A flat β-sheet face that mixes greasy side chains with acidic, basic and polar ones poses a double problem: a binder must cover the nonpolar patches while giving the polar groups partners. Here that face belongs to the Co2+/Mg2+ efflux protein ApaG from Thermaceae, and the binder is a nanobody.

Target: MPIRNDIHVKVEVVYAQAHSRPGQHVFVYFITLENQGHETVQLLRREWFIQDGWGGVVHVEGEGVVGEKPILEPGQLYRYNSFCPLAHPPGLMWGFYTFQNMLGALFRVEIPAFALRLPDAHRTLN

Starting nanobody: QVQLVESGGGLVQPGGSLRLSCAASGSTSSIIERGWYRQAPGEQRESVASMRINGNTWYADSVKGRFTISRDNAKNTVALQMNSLKPEDTAVYYCHAFTLYRLRQDNYWGQGTQVTVSS

Predicted structure:
Amino acid sequence: MPIRNDIHVKVEVVYAQAHSRPGQHVFVYFITLENQGHETVQLLRREWFIQDGWGGVVHVEGEGVVGEKPILEPGQLYRYNSFCPLAHPPGLMWGFYTFQNMLGALFRVEIPAFALRLPDAHRTLN
Amino acid sequence: QVQLVESGGGLVQPGGSLRLSCAASGSTSSIIERGWYRQAPGEQRESVASMRINGNTWYADSVKGRFTISRDNAKNTVALQMNSLKPEDTAVYYCHAFTLYRLRQDNYWGQGTQVTVSS
């Protein structure tokens, strides 16, 4: 299965302090996908690798994203959000999307690695 | 558990302005991101602008410099100021909220408000 670079993947991450507790740190990631190619494609699967601060790596995969298999026409963006609970930050996430073109050909798109870090030791303001 | 009530749509001439507003009620502390999507007839829904709880904003390239998203935390509202409107901005605009509560994520949508830009 070939890897293509014409679906641009941008990832932004926020630590959700109000939803976190010791031993369960919640990171929300915001994904933007942009079809920079010339053909209409459909996202079919996602694949994630998640490494925590103790070095363990968890592999997660499934159909679609957030219950959808979006179709991206040339130039079209698709945005979605999700979250990752992590026991031992700092962590790292990376992975792949599997897409299909209108002729049924499958290809993968790399998800660039991004860090899951606690914010600087700033206090919760009360 | 979140309700979104939007207002401010209408008919406007090219080059004109409109301000959309969206009030959130219910479990509003669960909201991580709020924003605006739009959908024109025969097209897929597209993201227009969003704001996260940390204040960070995002804009589609087609609206950068013309649209501004803002919030009033005391009223639990977000607004979309739309300036220099073009016929291409004609669509139904939907308020959207992404929520997280006890490791459950949800997406909530308003009813939509029509924006028509026509001479």

The structures are computed models, so every effect on binding is a prediction rather than a measurement. Numbering runs sequentially along each chain, not by an antibody scheme. The parent is the best design so far.

## Trial 1: position 32

Problem: The binder's Ile32, in CDR1, rests on target Val28 and Phe30. What does phenylalanine in its place do?

Solution: The variant ranks far worse and has no reliable pose. The ring may be too bulky here.

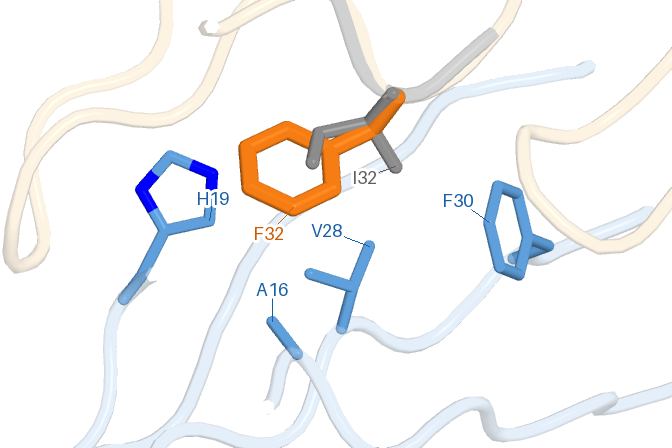
Phenylalanine in place of Ile32, overlaid on the parent's pose near Val28 and Phe30, with the old side chain gray, the new orange and target residues blue. The close-ups each come from a single predicted structure, whose polar contacts are dashed; the text counts only contacts that most of the models share.

## Trial 2: position 52

Problem: Arg52, in CDR2, packs against target Glu12 and Phe30 and forms a salt bridge with Glu12, close to the like-charged target Arg79. How does lysine in its place fare?

Solution: It is predicted to weaken binding greatly, leaving placement uncertain. Positive charge alone seems insufficient.

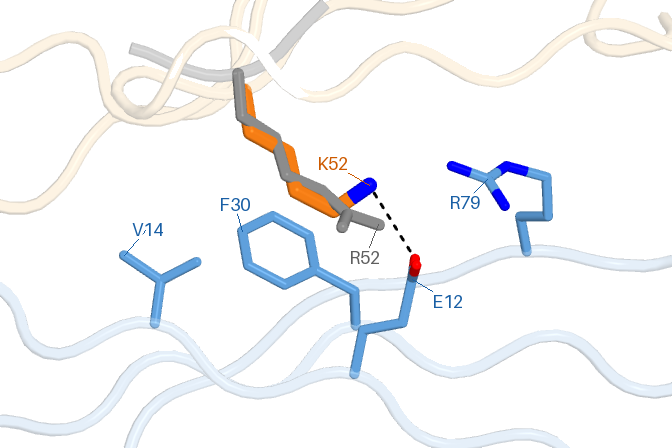
Lysine in place of Arg52, with target Glu12, Phe30 and Arg79.

## Trial 3: position 100

Problem: Leu100, in CDR3, touches target His19 and Phe83, and its backbone hydrogen-bonds to His19. What about phenylalanine in its place?

Solution: This is far inferior by the score, with no dependable pose. A rigid ring may fit less well than branched leucine.

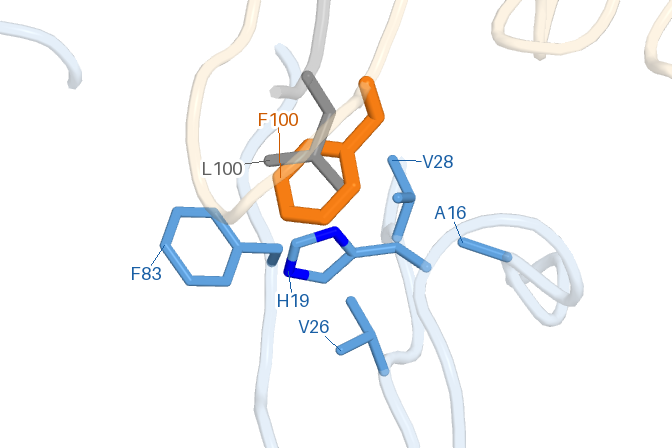
Phenylalanine in place of Leu100, with target His19 and Phe83.

## Trial 4: position 52

Problem: What happens with histidine in place of Arg52, the partner of target Glu12 and Phe30?

Solution: The substitution is expected to hurt badly, and no clear pose emerges. Shorter and mostly neutral, histidine probably cannot sustain the salt bridge.

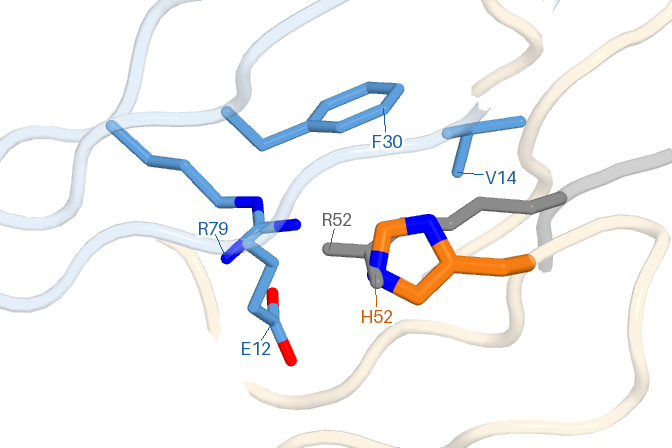
Histidine in place of Arg52, with target Glu12 and Phe30.

## Trial 5: position 98

Problem: Phe98, in CDR3, lies against target Val28 and Asn81. How does tryptophan in its place compare?

Solution: It is predicted to strengthen binding and joins the parent. Trp98 keeps both contacts and reaches target Ser82. The wider coverage apparently outweighs the loss of Leu100's backbone hydrogen bond.

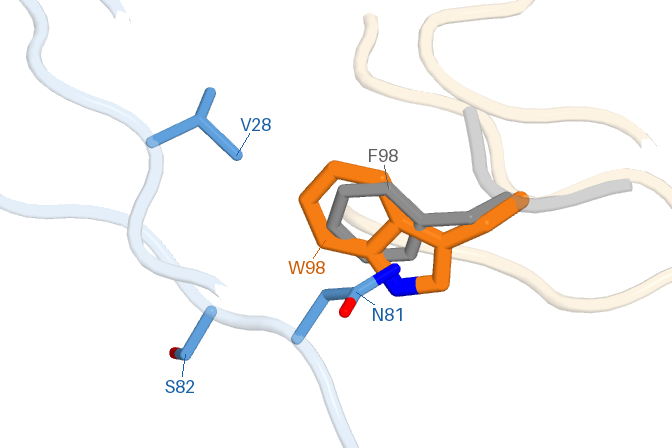
Tryptophan in place of Phe98, with target Val28, Asn81 and Ser82.

## Trial 6: positions 53 and 58

Problem: In CDR2, Ile53 makes no lasting target contact, while Trp58 leans on target Arg79. What follows from serine in place of Ile53 plus tyrosine in place of Trp58?

Solution: The pair ranks better, and both carry forward. Tyr58 still meets Arg79 and Ser53 has no steady partner, so the contacts neither explain the gain nor single out a substitution.

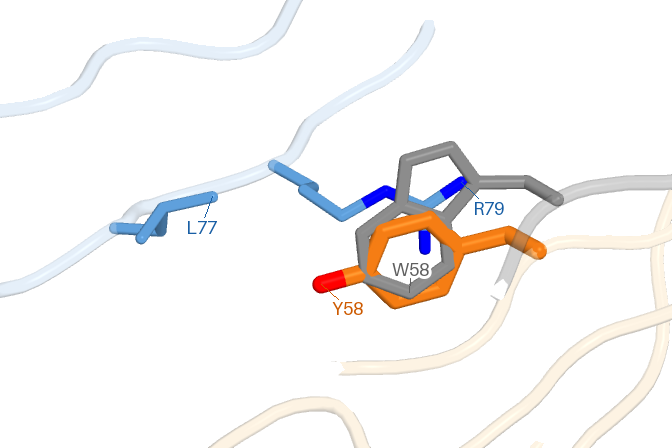
Tyrosine in place of Trp58, with target Leu77 and Arg79.

## Trial 7: position 34

Problem: Arg34, in CDR1, has no persistent target contact. What does methionine in its place change?

Solution: The variant is superior by the score and becomes the parent. Met34 also lacks a steady target partner, and binder Glu33 stops touching target Phe30. The contacts leave this gain unexplained.

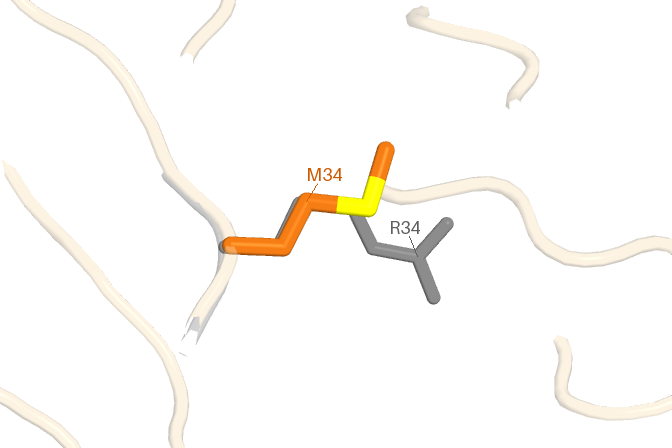
Methionine in place of Arg34, with no target residue near enough to draw.

## Trial 8: position 52

Problem: In this parent, Arg52 still pairs with target Glu12 and covers Phe30. How does serine in its place rank?

Solution: Far worse, without a trustworthy pose. Serine offers neither charge nor reach, which likely costs both contacts.

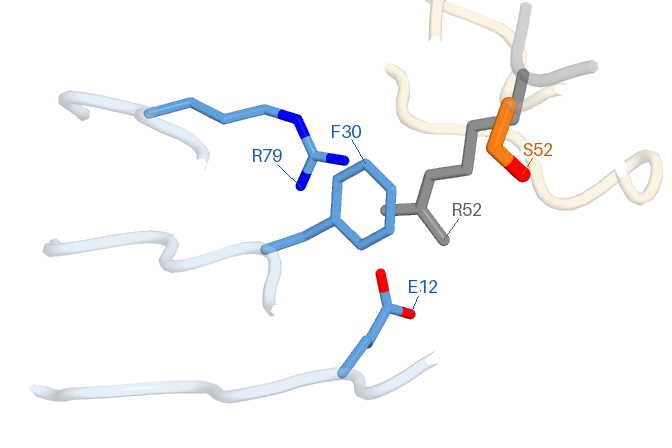
Serine in place of Arg52, with target Glu12 and Phe30.

## Trial 9: position 52

Problem: What about leucine in place of Arg52, beside target Glu12 and Phe30?

Solution: Leucine is expected to hurt greatly, and the pose is unresolved. It could suit Phe30 but presumably leaves Glu12 unpaired.

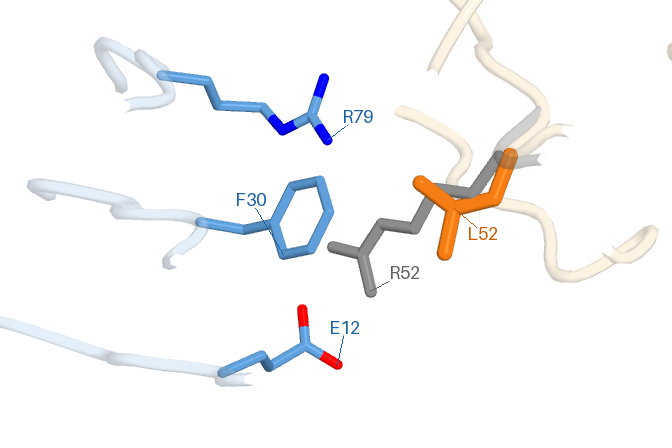
Leucine in place of Arg52, overlaid on the parent's pose near target Glu12 and Phe30.

## Trial 10: position 52

Problem: How does lysine in place of Arg52, facing target Glu12 and Phe30, fare in the current parent?

Solution: Again it ranks far worse, with uncertain placement. Arginine's long, flat guanidinium group may be needed to meet acid and ring together.

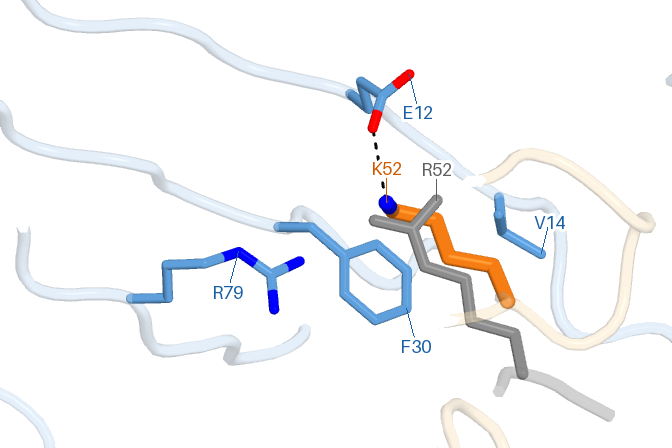
Lysine in place of Arg52, with target Glu12, Phe30 and Arg79.

## Trial 11: position 105

Problem: Gln105, in CDR3, hydrogen-bonds to target Ser82 and sits against Ser82 and Phe83. What does asparagine in its place do?

Solution: Binding is predicted to weaken sharply. Asn105 retains only Phe83; one carbon shorter, it probably cannot reach Ser82.

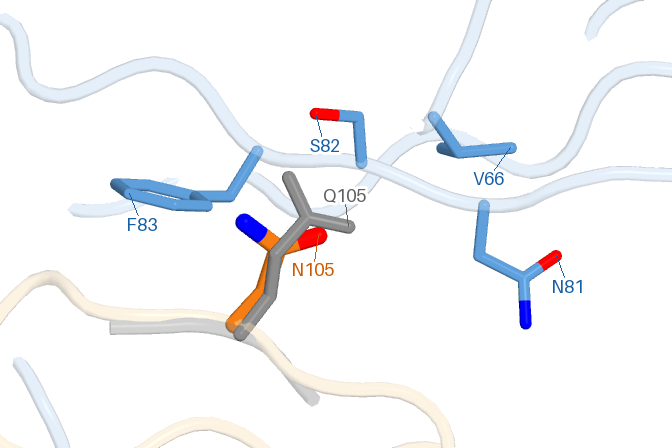
Asparagine in place of Gln105, with target Ser82 and Phe83.

## Trial 12: position 32

Problem: Ile32 now packs only against target Phe30. How does tyrosine in its place compare?

Solution: It is far inferior by the score and yields no convincing pose. As with phenylalanine, a ring seems too large here.

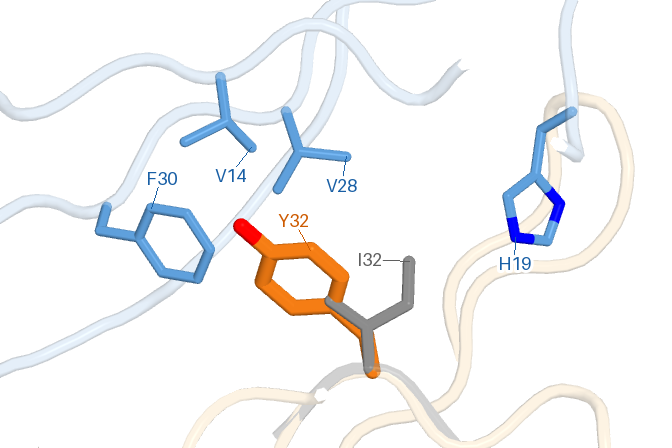
Tyrosine in place of Ile32, overlaid on the parent's pose near target Val28 and Phe30.

## Trial 13: positions 58 and 101

Problem: Tyr58 rests on target Arg79, while Tyr101, in CDR3, has no regular target contact. What comes of tryptophan in place of Tyr58 with phenylalanine in place of Tyr101?

Solution: The pair ranks about level, so the parent stays. Trp58 touches Arg79 and Phe101 finds no steady partner. Either ring at 58 seems able to lie against that arginine.

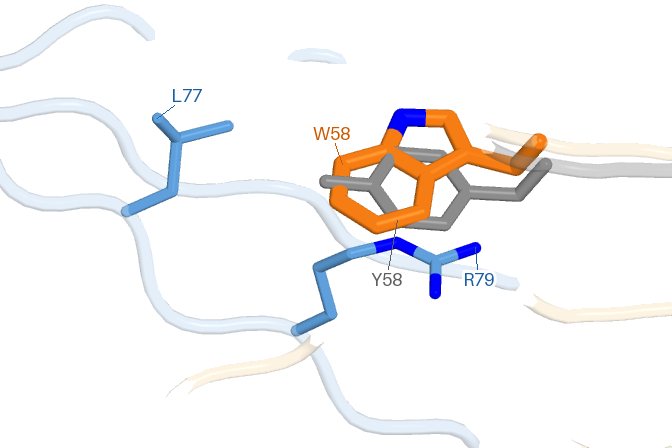
Tryptophan in place of Tyr58, with target Leu77 and Arg79.

## Trial 14: position 50

Problem: Ser50, in CDR2, only grazes target Arg79. What happens with proline in its place?

Solution: Proline is expected to hurt severely. Pro50 has no stable target contact, and binder Ser47 loses its hydrogen bond to Arg79, although Leu100 regains its bond to target His19. Lacking a backbone NH, proline may distort the strand.

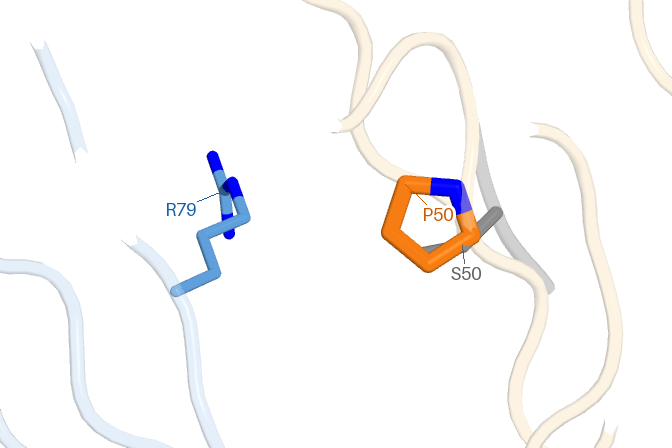
Proline in place of Ser50, with target Arg79.

## Trial 15: position 105

Problem: What about arginine in place of Gln105, which engages target Ser82 and Phe83?

Solution: The variant ranks far worse. Arg105 instead touches target Val66 and Asn81, hydrogen-bonding to Asn81's backbone. Binder Ile32, Glu33 and Leu100 regain earlier contacts, but Glu33 loses its bond to Asn81 and Gln44 leaves target Ile71. The longer side chain probably shifts the fit.

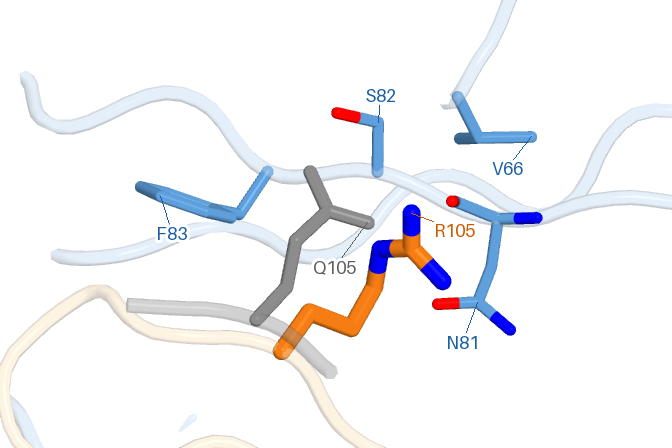
Arginine in place of Gln105, with target Val66, Asn81, Ser82 and Phe83.

## What the target wants

The best design comes from trial 7 and carries Met34, Ser53, Tyr58 and Trp98. It ranks far better than the start, with a confidently modelled interface.

Final nanobody: QVQLVESGGGLVQPGGSLRLSCAASGSTSSIIEMGWYRQAPGEQRESVASMRSNGNTYYADSVKGRFTISRDNAKNTVALQMNSLKPEDTAVYYCHAWTLYRLRQDNYWGQGTQVTVSS

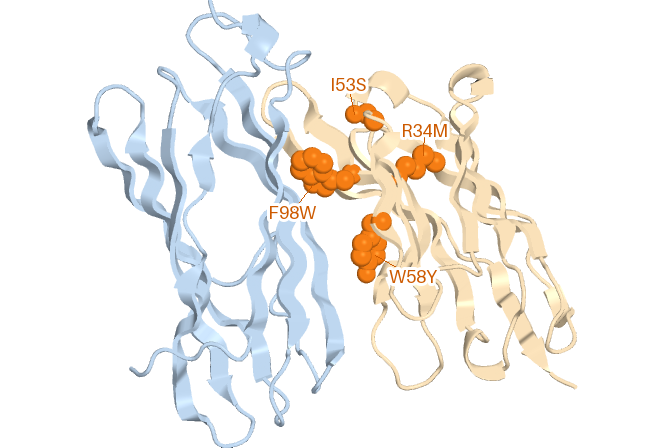
The final complex, with the target pale blue, the binder pale orange and the changed side chains as orange spheres.

The predictions favor arginine at 52 for target Glu12 and Phe30, glutamine at 105 for Ser82 and Phe83, and tryptophan at 98 across Val28, Asn81 and Ser82. Branched aliphatic side chains suit 32, against Phe30, and 100, against His19 and Phe83. Methionine is preferred to arginine at 34, without steady target contact.

Target Arg79 takes an aromatic ring from binder position 58, a salt bridge from Glu33 and a hydrogen bond from framework Ser47. Also, Glu33 bonds to target Asn81, framework Gln44 to Ile71 and Gln76, and Leu103 packs against Phe83, though these binder residues go untested.

The models argue against rings at 32 or 100, proline at 50, and every replacement tried for Arg52 or Gln105, even those that keep the charge or the amide.